# Substitutions in a nanobody designed against a bacterial lysozyme

Target, a bacterial lysozyme: MANLIEKIKEQLYKDEGKVNHAYKDSLGYLTIGVGRLIDKDKGGRLSDSEIDILLDNDVREKYNDLVKAIPWVTTLSEPRLAVLVNMSFQLGVAGLLKFRNTLTLIQQGRYEEASKRMLSSLWARQTPNRAKKYSKQLLTNEWQ

Starting nanobody, numbered sequentially rather than by an antibody scheme: EVQLVESGGGLVQAGGSLRLSCVASGIDNIDHLFAWYRQPPGNERDWVATIDDDGERYADSVKGRFTVSRDNAKNTLYLQMNSLEPEDTATYYCWDNEHFIWGQGTLVTVSS

Folding the sequences together gives this model.
Amino acid sequence: MANLIEKIKEQLYKDEGKVNHAYKDSLGYLTIGVGRLIDKDKGGRLSDSEIDILLDNDVREKYNDLVKAIPWVTTLSEPRLAVLVNMSFQLGVAGLLKFRNTLTLIQQGRYEEASKRMLSSLWARQTPNRAKKYSKQLLTNEWQ
Amino acid sequence: EVQLVESGGGLVQAGGSLRLSCVASGIDNIDHLFAWYRQPPGNERDWVATIDDDGERYADSVKGRFTVSRDNAKNTLYLQMNSLEPEDTATYYCWDNEHFIWGQGTLVTVSS
Repeated sequence: MANLIEKIKEQLYKDEGKVNHAYKDSLGYLTIGVGRLIDKDKGGRLSDSEIDILLDNDVREKYNDLVKAIPWVTTLSEPRLAVLVNMSFQLGVAGLLKFRNTLTLIQQGRYEEASKRMLSSLWARQTPNRAKKYSKQLLTNEWQ
Repeated sequence: EVQLVESGGGLVQAGGSLRLSCVASGIDNIDHLFAWYRQPPGNERDWVATIDDDGERYADSVKGRFTVSRDNAKNTLYLQMNSLEPEDTATYYCWDNEHFIWGQGTLVTVSS
């Protein structure tokens, strides 16, 4: 039984191809991967479990990129580390690294000063509700 | 269950060398990011070195003196510490970045 599934997958890889980005199939419908329909107008979708897999991969990738760039983040508590991961999800790691003064304060454990500094940024002006939530999470060490 | 056990710490005179080991159990391989940190007495835990599939990186304070490596057959990470200084005195911890696990630590004391 396990061999059957793998052989079918091998055949489908050859027949459908493997495409790492969205494309239109022969009927013009949005498709991805190995012939997976994602065009909502034609009933295409990802399942909830597939979305969770993608999100898990994306969070792990951002976390790994963050740790590579600023390794001291691993010594933070989980709620405070999550603030940085979530910001990197929104801004990219390169964008987060531009918060040099805020990051220095966080590294030093000066969370009240860091939380106030975050709120004075262009990012905070553009997304004020998110910035307030992350600032409060950093300050209080409690999940928001 | 993933566990990390450090060993190889001890007392050494300044200028000396030590090799620390971190044995990983409960996992099939150690190909992902692992790191060494150290906590000097009365201070915060500081990053020392990282090893992953892209290579090794080191804190400025240890570059040229410390080398991180791994032996996949033994599921063991190593930190070779040369030209030790009293400022290197700390408890050294191994970190598994995929499983979010710290080891228990091994104490290194460098006497002047």

All structures here are computer models, and every binding effect is predicted from them, not measured.

## D to N at position 52, R to I at 57, E to D at 98

With these substitutions, the binder is predicted to grip the target worse. In the starting design, CDR2 residue D52 forms a salt bridge with target K68, while R57 hydrogen-bonds to that lysine's backbone. In CDR3, the E98 backbone hydrogen-bonds to target R60. The mutant has no reliable pose, but losing both a charge and a donor around K68 is a plausible cost.

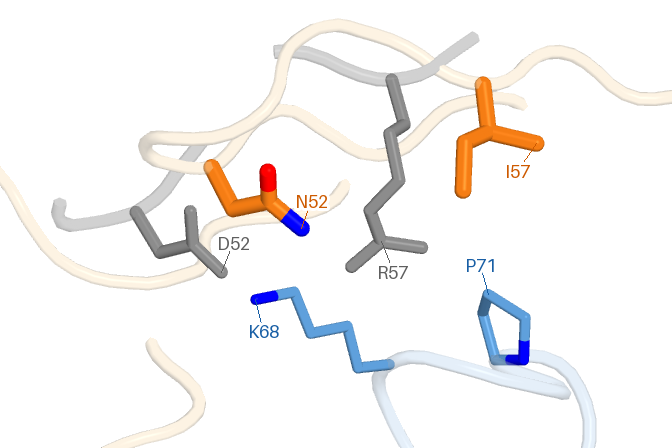
R to I at 57 and D to N at 52 beside target K68 and P71, with old side chains gray, new ones orange and target residues blue. Only one of the repeated predictions is pictured each time, with dashes for its possible hydrogen bonds; the text follows the consensus of the predictions, so the two can differ.

## L to Y at position 33, D to R at 52, N to D at 97

In the presence of these changes, modelled binding appears diminished. The original L33, in CDR1, rests against target K68. N97, in CDR3, hydrogen-bonds to target Y63 and N64 and packs against Y63 and V67. No dependable pose emerges, though R52 might repel K68, and D97 lacks the amide's donor group.

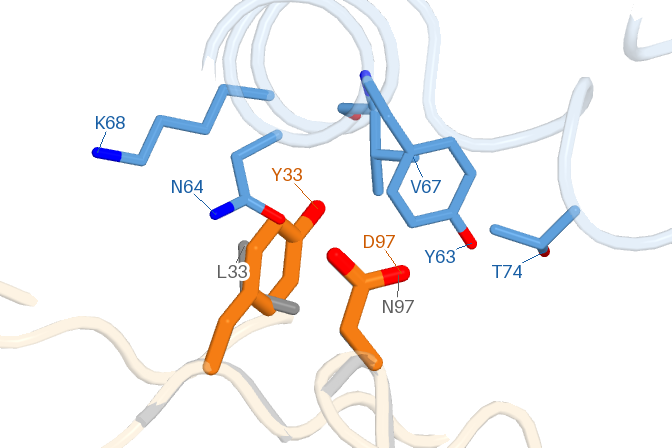
N to D at 97 and L to Y at 33, overlaid on the earlier pose, with target Y63, N64, V67 and K68.

## L to R at position 33, F to P at 100

For this mutant, predicted binding deteriorates. Arginine puts a positive charge where leucine meets target K68, and proline removes the CDR3 ring that lies against target Y63. Either could hurt, but the model cannot place the mutant convincingly.

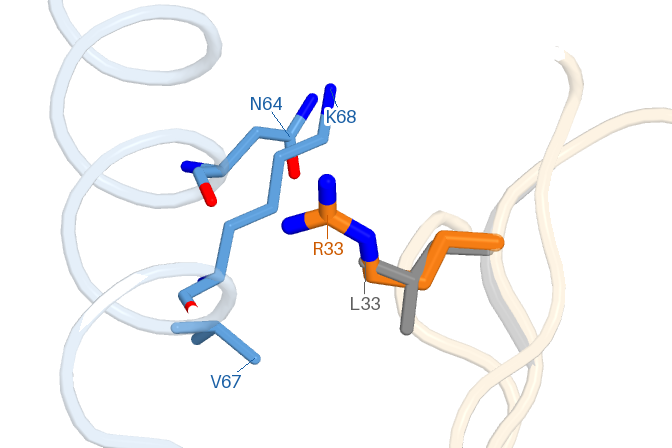
L to R at 33, overlaid on the earlier pose, with target N64, V67 and K68.

## L to F at position 33, N to S at 97, F to W at 100

The computed result is a loss relative to the running best, still the starting design. Serine may be too short to reach both target Y63 and N64, while the larger side chains at 33 and 100 may crowd K68 and Y63. The uncertain pose leaves both ideas open.

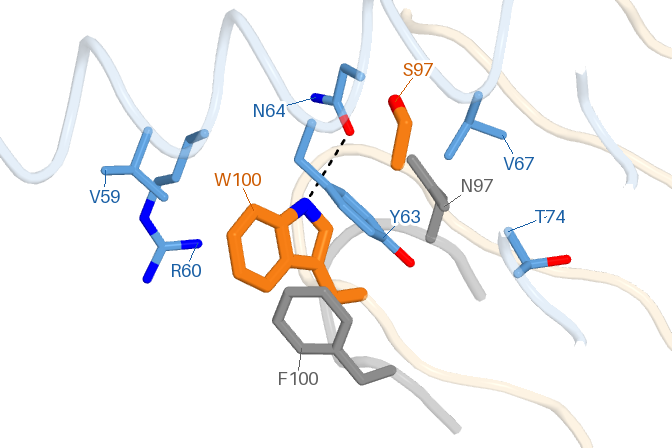
N to S at 97 and F to W at 100 near target R60, Y63, N64 and V67.

## L to G at position 33, D to E at 54

If this pair is introduced, binding is expected to weaken. Glycine removes the side chain touching target K68. CDR2 residue D54 makes a second salt bridge to that lysine, and glutamate keeps the charge but lengthens its reach. With no trustworthy pose, I cannot say whether the bridge survives.

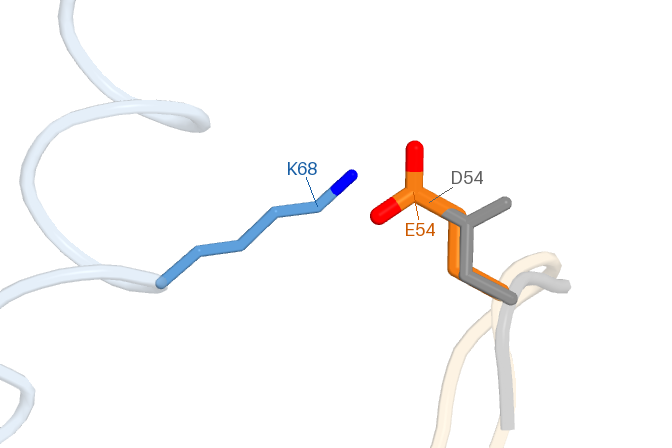
D to E at 54, overlaid on the earlier pose, with target K68.

## R to Y at position 57, W to H at 95, N to Y at 97

The predicted affinity of this mutant trails that of the running best. W95, in CDR3, lies against target T74, and histidine offers less surface. The tyrosines replace hydrogen-bonding side chains at target K68 and Y63 with bulky rings that may fit poorly. The new contacts remain unresolved.

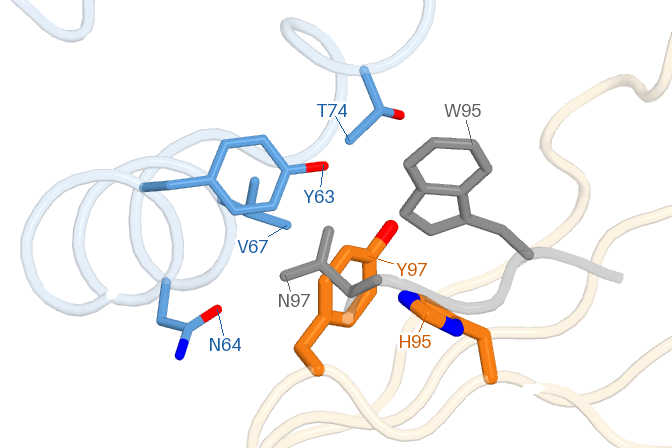
N to Y at 97 and W to H at 95 near target Y63, N64, V67 and T74.

## L to V at position 33, F to Y at 100

With these two, the binder grips worse in the model. Both are conservative: valine shortens the side chain against target K68, and tyrosine adds a hydroxyl to the ring against target Y63. The fit may be tight, but there is no credible pose to explain the loss.

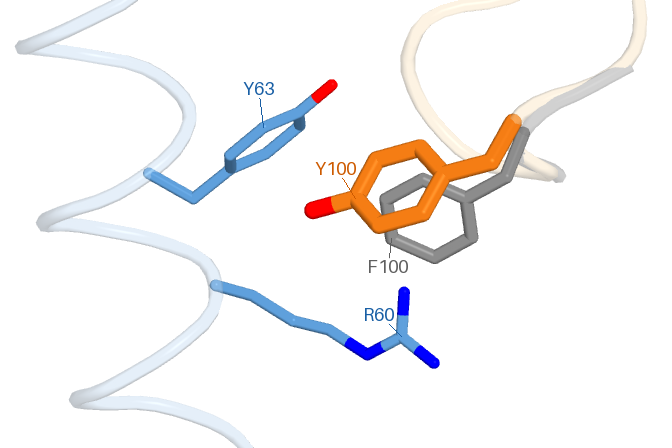
F to Y at 100, overlaid on the earlier pose, with target R60 and Y63.

## L to I at position 33, N to H at 97

In this mutant, predicted binding appears diminished and the pose is unsettled. Isoleucine branches closer to the backbone than leucine, possibly changing the fit against target K68. Histidine can hydrogen-bond, but its ring may not reproduce the amide's links to target Y63 and N64.

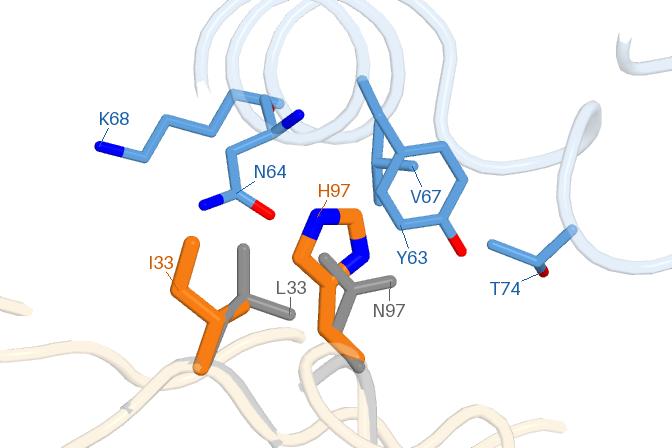
N to H at 97 and L to I at 33, overlaid on the earlier pose, with target Y63, N64, V67 and K68.

## D to E at position 52, D to N at 54, R to T at 57

Binding probably deteriorates here, according to the prediction. All three CDR2 partners of target K68 change together: one acid lengthens, the other loses its charge, and the backbone-binding arginine becomes much shorter. That could dismantle the network, although no firm pose shows it. The starting design remains the running best.

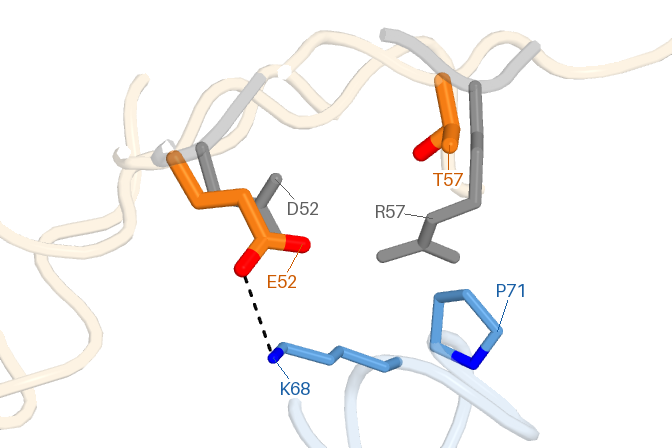
D to E at 52 and R to T at 57 near target K68 and P71.

## F to M at position 34, D to W at 52

The computed result is a gain over the running best. W52 packs against target K68 in place of the D52 salt bridge, and the bridge from D54 disappears too. Lysine has a long hydrocarbon stem, so covering it with a large ring may be worth more than exposed charge pairs. CDR1 position 34 makes no consistent target contact as F or M, but could contribute indirectly. Both substitutions carry forward.

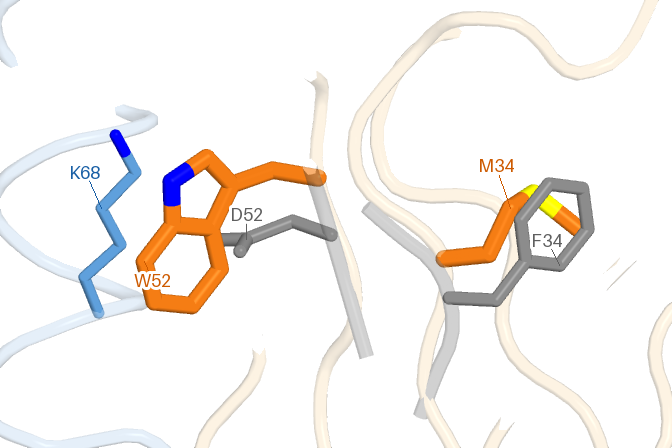
D to W at 52 and F to M at 34, with target K68.

## E to T at position 56, R to K at 57, W to R at 95

With these introduced, binding is expected to improve greatly. R95 gives up tryptophan's packing on target T74 and hydrogen-bonds to target Y63, a job suited to a long, flexible donor. K57 keeps the bond to the target K68 backbone, and CDR2 position 56 has no lasting target contact before or after.

Elsewhere, binder L33 gains packing on target N64, while binder N97 loses its bond to N64 and its contact with V67. The new link to Y63 is a tempting explanation, but the three changes arrive together. This mutant becomes the running best.

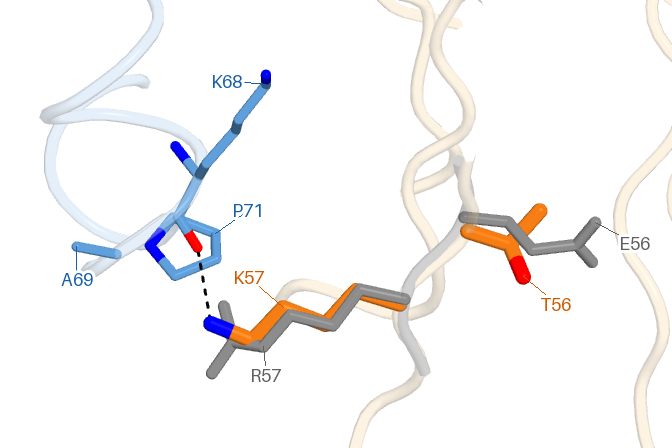
R to K at 57 and E to T at 56 near target K68, A69 and P71.

## N to F at position 97, F to L at 100

Predicted affinity falls far behind that of the running best. There, N97 both hydrogen-bonds to and packs against target Y63, with F100 alongside. Phenylalanine cannot make that side-chain bond, and leucine lacks a flat aromatic face. Both are possible causes, as the mutant has no reliable placement.

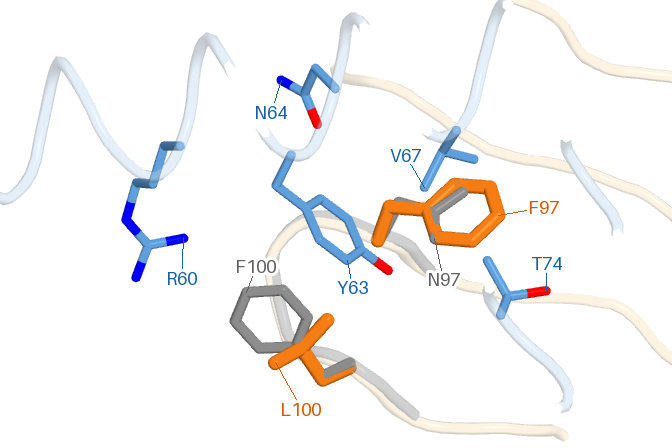
N to F at 97 and F to L at 100, overlaid on the earlier pose, with target R60, Y63, N64 and V67.

## L to Y at position 33, W to Y at 52

With two tyrosines, the binder is predicted to grip far worse. In the running best, L33 nestles against target N64, V67 and K68, and W52 covers K68. Y33 may be too large and Y52 may cover too little, but the pose is too uncertain to tell.

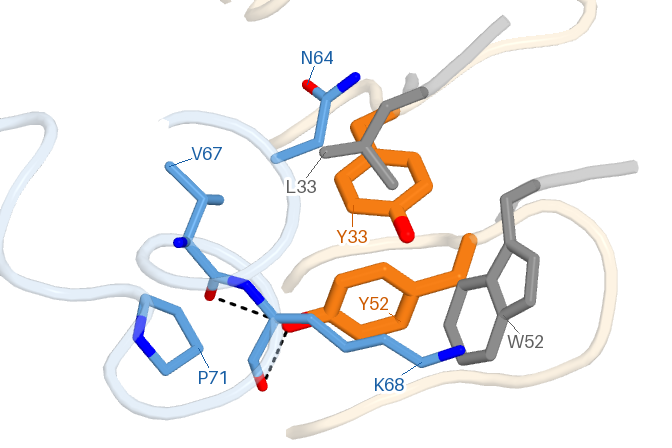
L to Y at 33 and W to Y at 52 near target N64, V67 and K68.

## D to A at position 28, R to W at 95

In the presence of this pair, modelled binding appears sharply diminished. Restoring W95 trades the hydrogen bond to target Y63 for the old packing on T74. Binder N97 regains target N64 and V67, and binder L33 loses N64. Since CDR1 position 28 makes no stable target contact either way, this points to R95 as a major source of the earlier gain, though an indirect effect of A28 is possible.

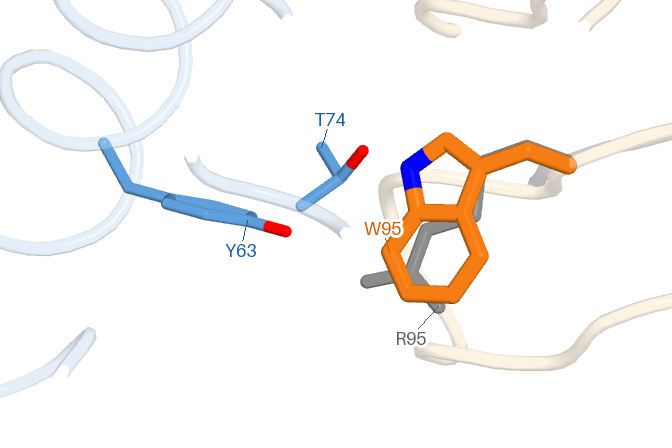
R to W at 95, with target Y63 and T74.

## R to L at position 95, F to H at 100

For this mutant, predicted binding deteriorates markedly. L95, like tryptophan, settles against target T74 instead of bonding to Y63. H100 replaces phenylalanine's packing on Y63 with a hydrogen bond, and binder N97 recovers its bond to target N64. Those bonds apparently do not compensate for losing the arginine and the phenyl ring.

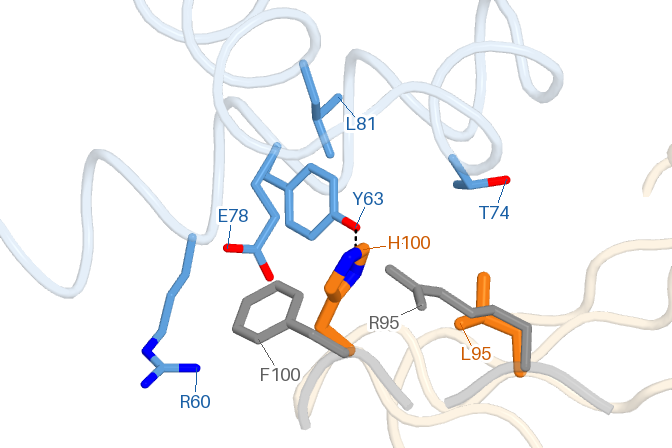
F to H at 100 and R to L at 95 near target R60, Y63, T74 and E78.

## N to L at position 97, F to W at 100

The computed result is a large loss relative to the running best, with a rearranged interface. L97 bonds to target Y63 through its backbone and packs on T74. W100 leaves Y63 to pack against target E78 and L81, hydrogen-bonding to E78. Binder K57 picks up target A69 and P71, and R95 switches from Y63 to the T74 backbone.

Meanwhile, binder Y37 loses its bond to the target P71 backbone, and binder E98 loses its backbone bond to target R60. The new contacts seem a poor exchange for the original arrangement around Y63.

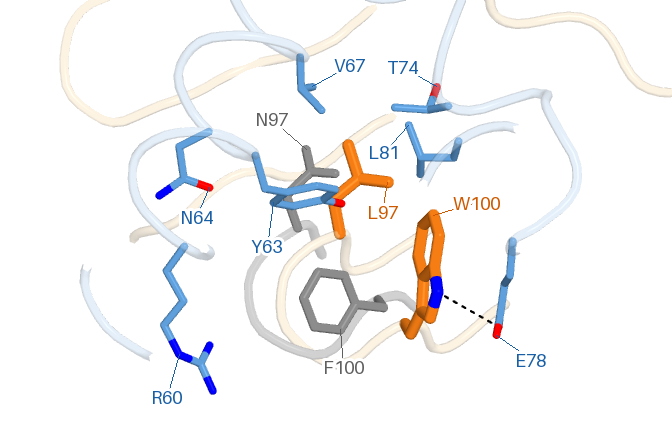
N to L at 97 and F to W at 100 near target Y63, T74, E78 and L81.

## N to I at position 97, E to Y at 98, F to Y at 100

If these are introduced, binding is expected to weaken substantially. In the running best, E98 holds target R60 by a salt bridge as well as a backbone hydrogen bond. Y98 removes the charge, I97 removes the amide facing target Y63, and Y100 adds a hydroxyl nearby. No convincing pose shows which matters most.

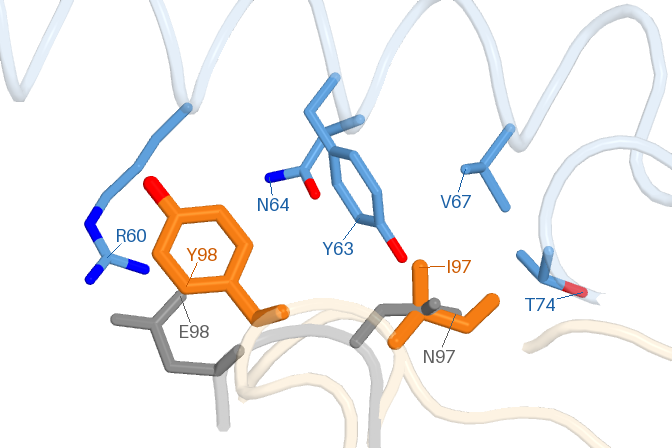
E to Y at 98 and N to I at 97, overlaid on the earlier pose, with target R60, Y63 and N64.

## N to G at position 97, E to F at 98, F to D at 100

The predicted affinity trails that of the running best by a wide margin. G97 and D100 strip away the amide and ring that meet target Y63, and F98 cannot form a salt bridge with target R60. Glycine may also loosen CDR3, although the model finds no dependable pose.

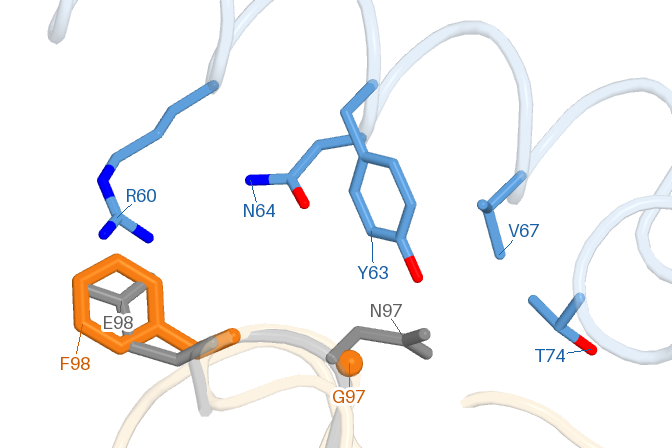
E to F at 98 and N to G at 97, overlaid on the earlier pose, with target R60, Y63 and N64.

## The best design and what the target favors

The best design carries F to M at position 34, D to W at 52, E to T at 56, R to K at 57 and W to R at 95. It is predicted to bind far better than the start, with a confidently modelled interface.

Final sequence: EVQLVESGGGLVQAGGSLRLSCVASGIDNIDHLMAWYRQPPGNERDWVATIWDDGTKYADSVKGRFTVSRDNAKNTLYLQMNSLEPEDTATYYCRDNEHFIWGQGTLVTVSS

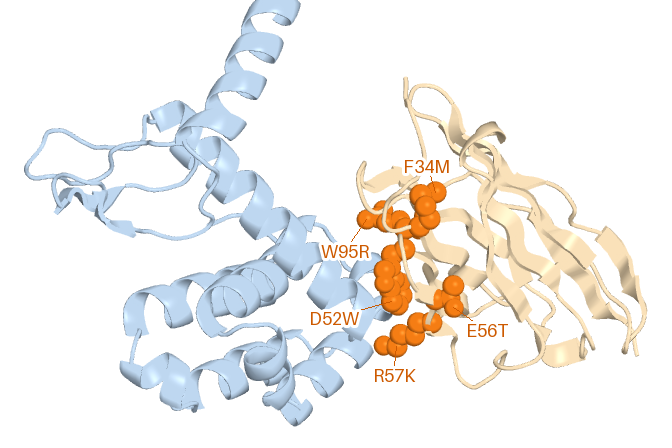
The final complex, with the target pale blue, the binder pale orange and side chains that differ from the start as orange spheres.

The predictions favor surrounding Y63, on the target's helical surface, with three CDR3 side chains: a long donor in R95, a small amide in N97 and an aromatic ring in F100. Beside them, acidic E98 pairs with target R60. At target K68, they favor nonpolar cover from L33 and W52, plus a donor such as K57 for the backbone. Salt bridges to that lysine appear dispensable when W52 is present.

The framework also contributes, though these contact positions are never varied: Y37 hydrogen-bonds to target T74 and the P71 backbone, while W47, R45 and W102 pack against P71, T75 and T74, respectively.

Because substitutions always come in groups, single-position preferences are inferences. Still, the predictions argue against a hydrophobic residue at 95, and every mutant that replaces L33, N97, E98 or F100 fares worse, even when the replacement looks conservative.